The starting design was a 66-residue minibinder modelled against an OBG-type G domain-containing protein from the Microgenomates group.

Target sequence, possibly a single domain of that protein: MPHVEKTEILIHCIDAAAENPKKIYETVRNEFKQFNPLLLNKLEIILITKTDLVSEKKLKEIIPILKKIKKEVLTYSLYNQESIAVLKQKIKDSLKAKA

Starting design: GPDSVRVEVRPMRNAEDGEPYDPLEISLIDPDGRIVSRVLVVDLADDPEIDALAAAVADAVLNANQ

A model of the two together, with the target as the first chain:
């Protein structure tokens, strides 16, 4: 029994400073395809990290690009302690919806 | 892969008691050795309470993004 056949959730962390977040996302998905394509069907949350280190203009550019992938997109920053509580609640909501 | 990134897979551990969960971390690393993306694979097979799972996933995110 491969470990990736169990019920899993993927947290896909992309640094807000990344120059091409869509390419990074697609590169990771292609690696899943080569490594174990069962990962492609898992519930996936995209987490944009270190959002306090980039301008609001940069965030306004990358969030819509990633939201077009039609996955849950969340933001996170170490300097925003409330973002951990929000992350926990969104993870709980996503897990309940998966049932 | 066909480009300049590589994948590294390793288990993560709970720093406090070691083993209540063990998600896999898949890191995408550029040629300079920088991690450009991480994917945390959180195993729900033991099916603990939802609050414990959410806390474990949030802890894995904190550890991966220090």
């Amino acid at each position: 029994m491969p470990h990736v056949e169990k019920t899993e959730i993927l947290i896909h962390c992309i640094d807000a400073a990344a120059e091409n977040p869509k390419k990074i996302y697609e590169t990771v998905r292609n690696e899943f395809k080569q490594f174990n394509p069962l990962l492609l069907n898992k519930l996936e949350i995209i987490l944009i990290t270190k959002t306090d280190l980039v301008s609001e203009k940069k965030l306004k550019e990358i969030i819509p690009i990633l939201k077009k992938i039609k996955k849950e997109v969340l933001t996170y920053s170490l300097y925003n302690q409330e973002s951990i509580a929000v992350l926990k609640q969104k993870i709980k909501d996503s897990l309940k919806a998966k049932a | 892969g066909p480009d300049s990134v590589r994948v590294e897979v390793r288990p993560m551990r709970n720093a406090e008691d070691g083993e209540p969960y063990d998600p896999l971390e898949i890191s995408l690393i550029d040629p300079d050795g920088r991690i450009v993306s991480r994917v945390l694979v959180v195993d729900l097979a033991d099916d603990p309470e939802i609050d414990a799972l959410a806390a474990a996933v949030a802890d894995a995110v904190l550890n991966a993004n220090q």

Binder strand 3 ran along a target strand, with Arg38, Leu40 and Val42 making backbone hydrogen bonds to target Cys13, Ile11 and Ile9. Binder helix 1 covered target Leu87, Ile91 and Leu95, while Ile26 and Leu28 on binder strand 2 met target Phe32 and Val28. All structures and outcomes here were computed rather than measured, with changes in binding reflecting how a structure prediction model rated each interface.

Each mutant was built on and compared with the reference, the best design up to that point. Edits always name binder residues.

## Mutant 1

Val41Gln + Ala55Leu was predicted to be damaging. On strand 3, Val41 had rested against target Glu8 and Leu10, while Ala55 on the helix only grazed target Lys88. The mutant could not be placed reliably. A polar amide may suit the surface around Leu10 poorly, but neither edit was tested alone.

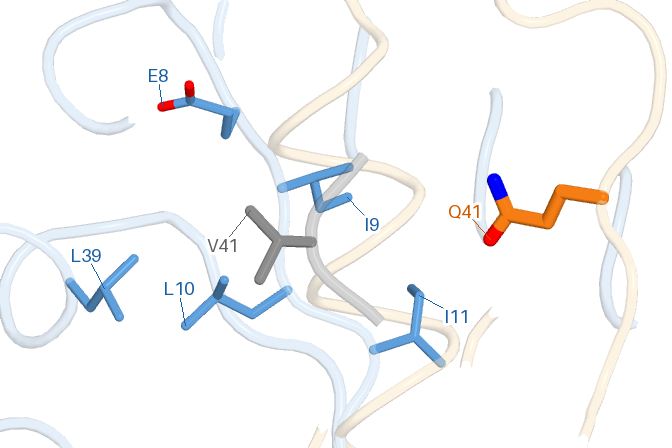
Val41Gln overlaid on the reference pose near target Glu8, Leu10 and Leu39, with the old side chain gray, the new one orange and target residues blue. In every panel, a dashed line is a polar contact in that particular model; the text goes by what most predictions agree on, which may be fewer bonds.

## Mutant 2

Asp43Glu + Asp51Glu was predicted to be tolerated, leaving the reference unchanged. Glu43 on strand 3 kept the salt bridge to target Lys6, and Glu51 on the helix kept the one to target Lys92. Each longer side chain also lay against its lysine, without evident benefit.

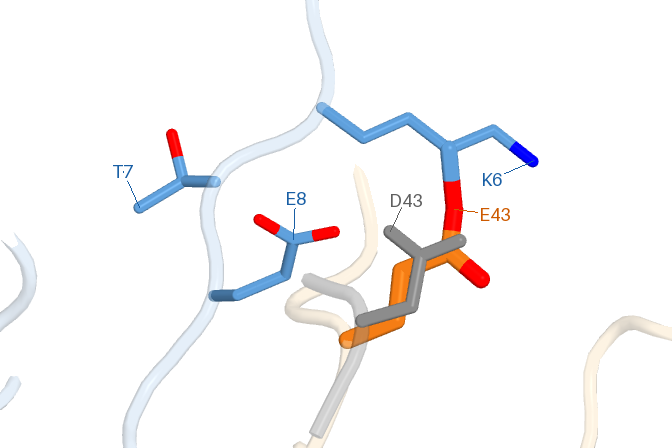
Asp43Glu beside target Lys6, Thr7 and Glu8.

## Mutant 3

Leu40Tyr outperformed the starting design in silico and became the reference. This strand 3 position kept its backbone hydrogen bond to target Ile11, while its side chain contact moved from Ile11 to target Cys13. The larger ring may cover the target strand more fully. Among other adjustments, binder Val5 and Leu28 reached target Glu31, and binder Leu44 lost its backbone bond to target Thr7.

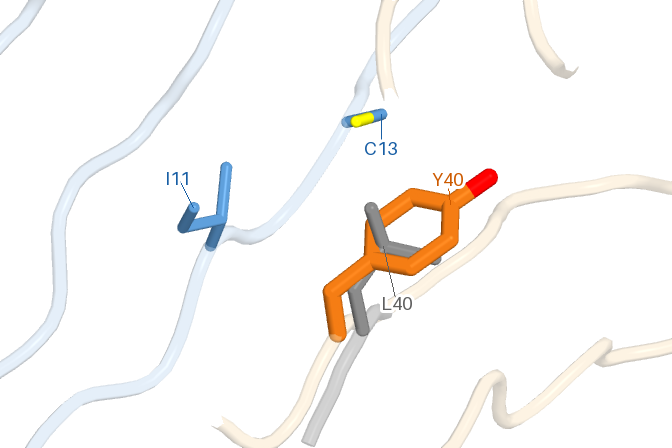
Leu40Tyr with target Ile11 and Cys13.

## Mutant 4

Ile26Val + Val39Thr was predicted to destabilize the complex severely. Both original residues had touched target Phe32, and Val39 on strand 3 also met target Leu10 and His12. No dependable pose emerged. Shortening one side chain and adding a hydroxyl to the other plausibly weakened a shared hydrophobic cluster.

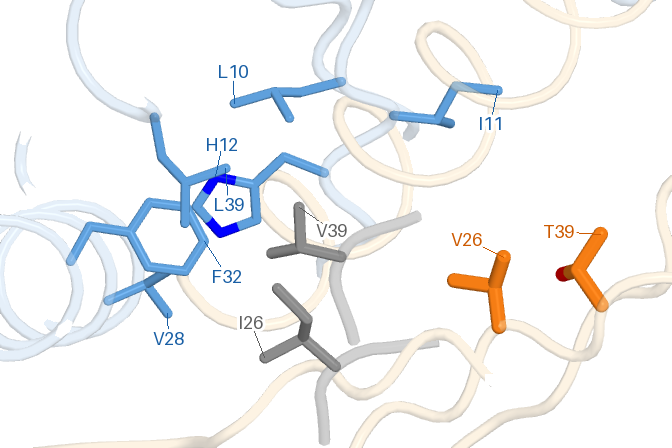
Ile26Val + Val39Thr overlaid on the reference pose near target Leu10, His12 and Phe32.

## Mutant 5

Ile26Asp + Leu44Val underperformed in silico. Asp26 lost the contact with target Phe32 and found no stable replacement. In the loop after strand 3, Val44 touched target Leu95 where leucine had met target Glu8 and Ala99, and the binder shifted. A carboxylate is a poor partner for a phenyl ring, though the loop edit may also have contributed.

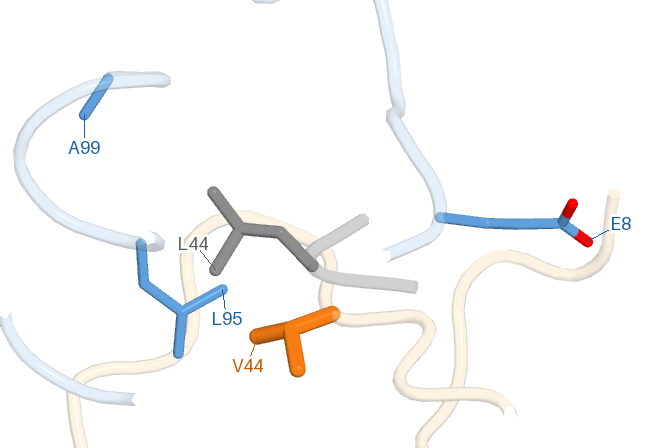
Leu44Val among target Glu8, Leu95 and Ala99.

## Mutant 6

Tyr40Asp + Gln66Leu was predicted to be highly damaging. Tyr40 had covered target Cys13, and the C-terminal Gln66 had leaned on target Leu78. The mutant's placement was uncertain. Aspartate removes the ring and generally favors strands less, making it the likelier cause, though this was not isolated.

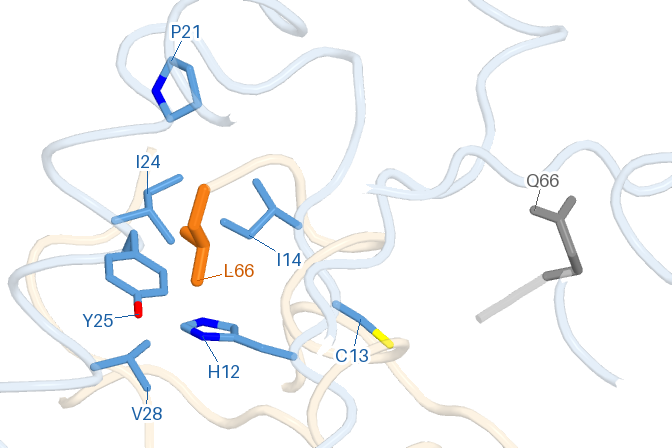
Gln66Leu overlaid on the reference pose, with target His12, Cys13, Ile14 and Ile24 among the residues drawn.

## Mutant 7

Val41Ala + Asp51Val underperformed by a wide margin in silico. Val41 had contacted target Thr7 and Leu10, while Asp51 lay against target Lys92 and formed a salt bridge with target Lys96. The model found no convincing arrangement. Reduced nonpolar bulk on the strand, lost charge on the helix, or both could account for this.

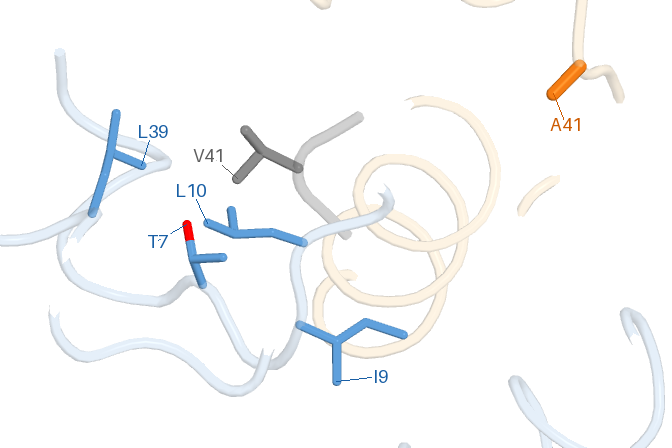
Val41Ala overlaid on the reference pose near target Thr7, Leu10 and Leu39.

## Mutant 8

Asn65Phe was predicted to destabilize the complex. Near the helix end, Phe65 kept the asparagine's contacts with target Cys13 and Thr49 and added target Lys50. Farther away, binder Val42 lost a backbone bond to target Glu8, while binder Leu44 gained one to target Thr7. This partly polar site may prefer a compact amide to a ring.

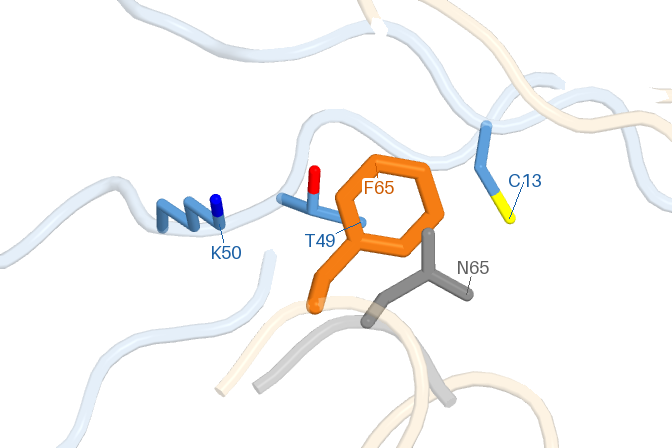
Asn65Phe beside target Cys13, Thr49 and Lys50.

## Mutant 9

Asn65Met was predicted to be strongly damaging. Methionine also retained target Cys13 and Thr49, and it reached target Tyr76. Elsewhere, binder Val36 parted from target Ile24. The result again suggested a preference for a small polar residue, although the contacts did not explain the size of the loss.

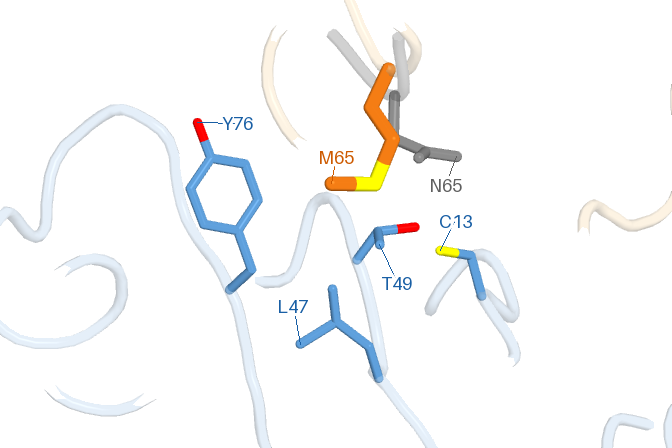
Asn65Met with target Cys13, Leu47, Thr49 and Tyr76.

## Mutant 10

Val41Pro + Leu62Met greatly underperformed the reference in silico. The binder adopted a different pose, in which Pro41 had no lasting target contact and Met62 on the helix met target Leu78 instead of Tyr76 and Ile84. Proline lacks a backbone NH and may have distorted the middle of the pairing strand, but its effect was not separated from methionine's.

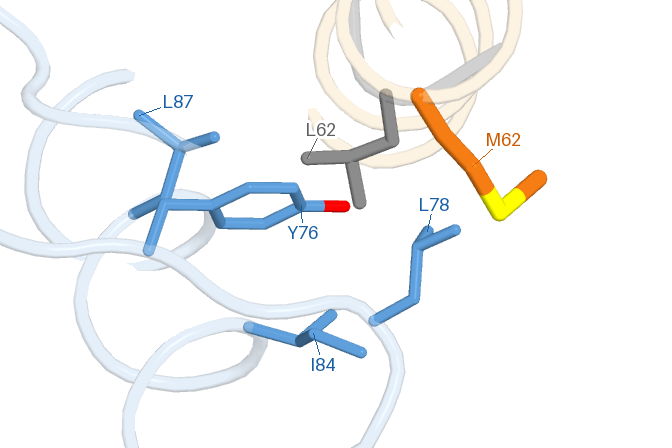
Leu62Met among target Tyr76, Leu78, Ile84 and Leu87.

## Mutant 11

Arg38Met + Asp43Met was predicted to destabilize the complex sharply. On strand 3, Arg38 had paired with target Cys13 through its backbone, and Asp43 had touched target Lys6. No trustworthy pose was obtained. Methionine can make the same backbone bond, so the old contacts offered no clear explanation.

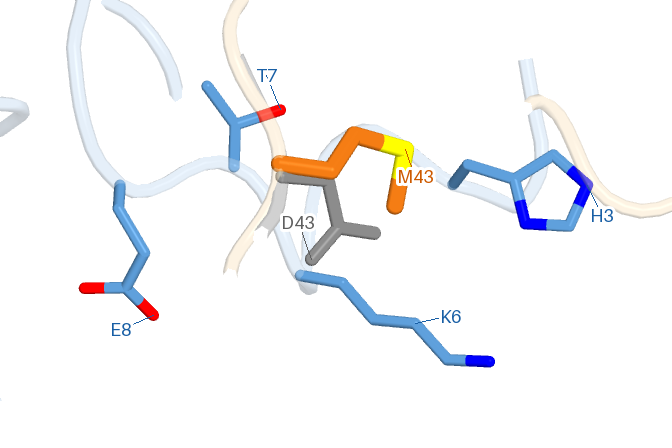
Asp43Met near target His3, Lys6, Thr7 and Glu8.

## Mutant 12

Val41Ile underperformed in silico. Isoleucine kept the contacts with target Thr7 and Leu10, but binder Val39 lost target Leu10 and binder Val36 lost target Ile24. The extra carbon may have eased the strand away, suggesting a site closely fitted to valine.

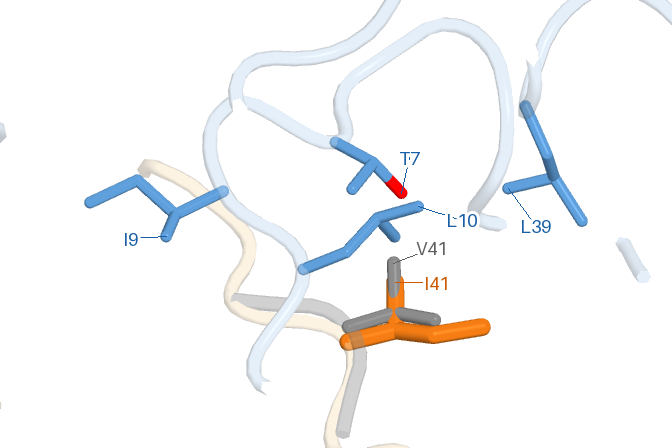
Val41Ile against target Thr7, Ile9, Leu10 and Leu39.

## Mutant 13

Asp43Pro + Leu62Ala was predicted to be highly advantageous, and both edits joined Leu40Tyr in the reference. At the end of strand 3, Pro43 only brushed the target where aspartate had rested on target Lys6, but neighboring binder Leu44 gained a backbone bond to that lysine. Ala62 exchanged leucine's packing against target Tyr76 and Ile84 for a hydrogen bond from its backbone to Tyr76. Binder Val61 now reached that tyrosine too, and binder Asn65 reached target Lys50.

Proline may have shaped the strand's exit, and alanine may have let the helix settle closer. Neither could be credited alone.

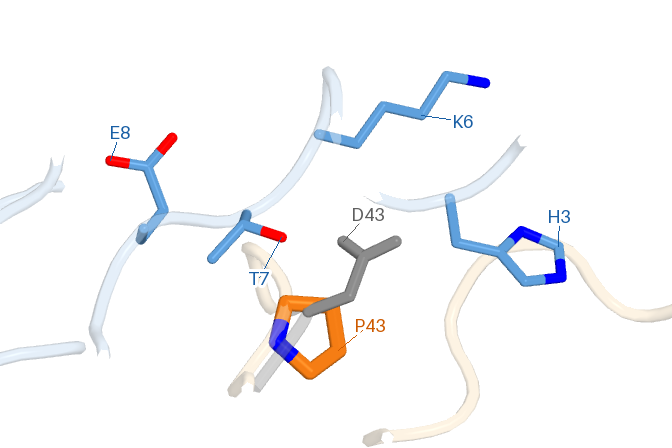
Asp43Pro near target His3, Lys6, Thr7 and Glu8.

## Mutant 14

Asp51Glu was predicted to be tolerated and was not carried forward. Glutamate kept the salt bridge to target Lys92 and added one to target Lys88. Such pairs with flexible lysines often contribute little, and either acid appeared adequate.

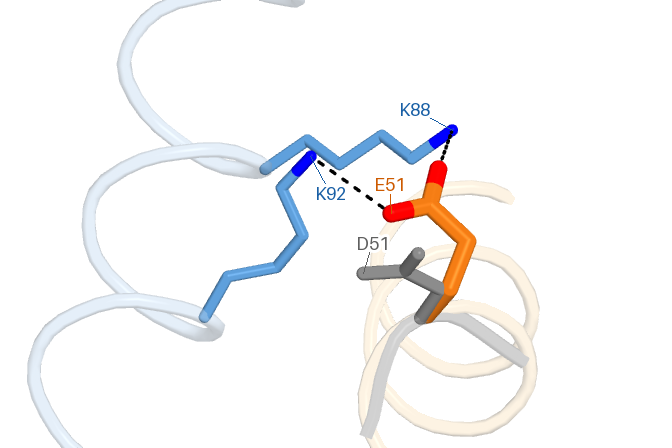
Asp51Glu with target Lys88 and Lys92.

## Mutant 15

Leu24Pro was predicted to be severely damaging. Leu24 on strand 2 had only skimmed target His3, and proline made no persistent contact. However, binder Val5 and Leu28 lost target Glu31, and binder Val7 lost target Phe35. Proline probably disturbed the binder sheet that presents these residues to the target helix.

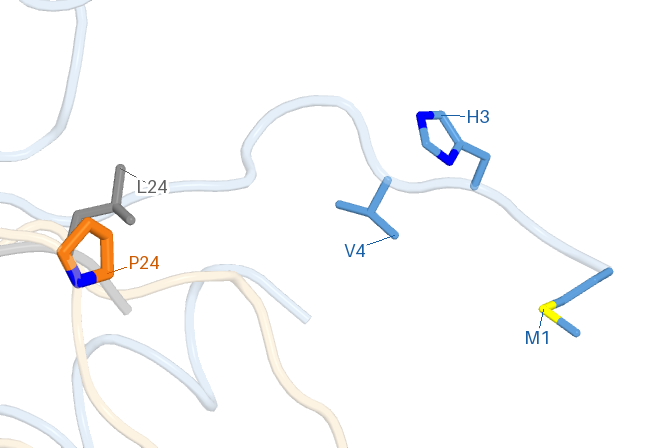
Leu24Pro near target Met1, His3 and Val4.

## Mutant 16

Leu44Pro + Ile50Ser underperformed heavily in silico. Leu44 had bonded to the backbone of target Lys6 and touched target Glu8, while Ile50 on the helix lay against target Lys92, Leu95 and Lys96. In a different pose, Pro44 met target Cys13 and Ser50 had no steady partner. Losing either the loop's backbone bond or the helix's hydrophobic anchor could have been responsible.

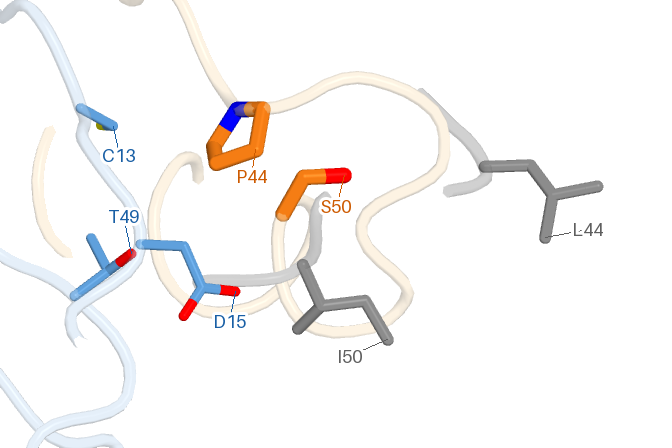
Leu44Pro + Ile50Ser with target Cys13, Asp15 and Thr49, the reference binder overlaid on the new pose.

## Mutant 17

Asn65Phe, now on the updated reference, was predicted to be damaging. Asparagine had contacted target Thr49, Lys50, Tyr76 and Leu78. Phenylalanine kept Thr49 and Lys50 and gained target Cys13, but gave up Tyr76 and Leu78, consistent with a poor fit for bulky hydrophobic residues.

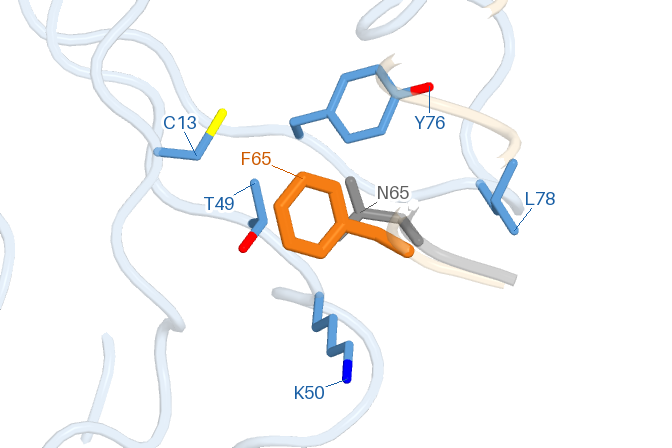
Asn65Phe among target Cys13, Thr49, Lys50, Tyr76 and Leu78.

## Mutant 18

Leu44Pro + Ala55Asp was predicted to be tolerated, and the reference stood. Pro44 lost the backbone bond to target Lys6 but nestled against target Lys6, Thr7 and Glu8. Asp55, like alanine, stayed at the fringe near target Lys88. This pointed to Ile50Ser as the likelier problem in mutant 16, unless Asp55 compensated here.

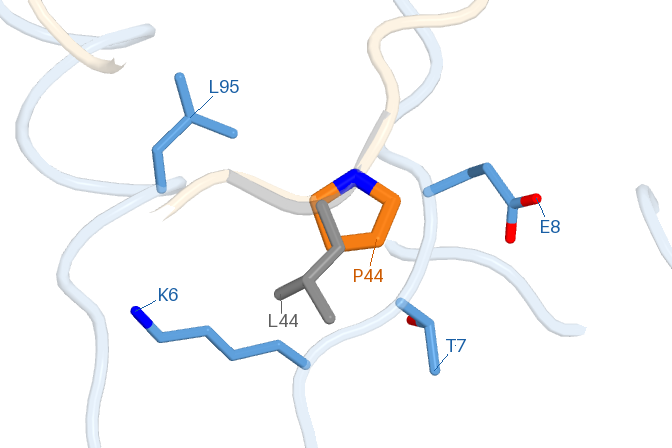
Leu44Pro beside target Lys6, Thr7, Glu8 and Leu95.

## The final design and what the target favors

The best design was mutant 13, carrying Leu40Tyr + Asp43Pro + Leu62Ala. It far outperformed the starting design in silico, with a confidently predicted interface.

Final sequence: GPDSVRVEVRPMRNAEDGEPYDPLEISLIDPDGRIVSRVYVVPLADDPEIDALAAAVADAVANANQ

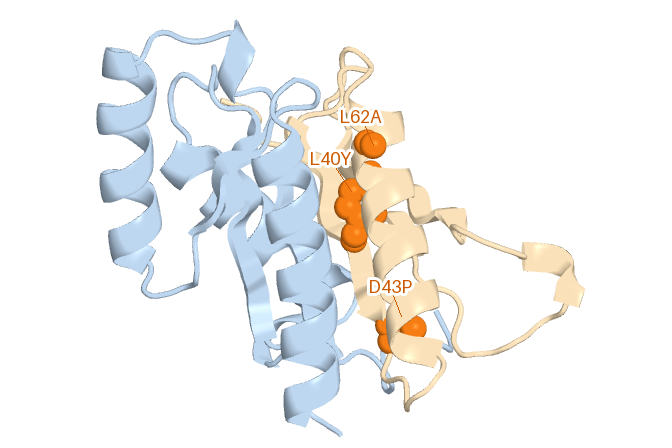
The final complex, with the target pale blue, the binder pale orange and side chains changed from the start as orange spheres.

The predictions favored a binder strand that pairs with target Glu8 through Cys13 using the backbone of positions 38, 40 and 42. Tyrosine was preferred to leucine at 40, over target Ile11 and Cys13. Valine was preferred at 41, against target Leu10, where even isoleucine cost something. Binder Ile26 and Val39 supplied nonpolar cover for target Phe32, although both were changed only in paired edits.

On the binder helix, the predictions favored hydrophobic Ile50 against target Leu95, either acid at 51 near target Lys92, and compact, polar Asn65 near target Thr49. Proline at 43 and alanine at 62 were favored as a pair.

The predictions argued against bulky hydrophobic residues at binder position 65 and, less directly, against polar replacements at 26, 39, 40, 41 and 50. Proline depended on location: it was accommodated at the strand's exit, at 43 or 44, but disfavored at 24 and probably at 41, within the sheet.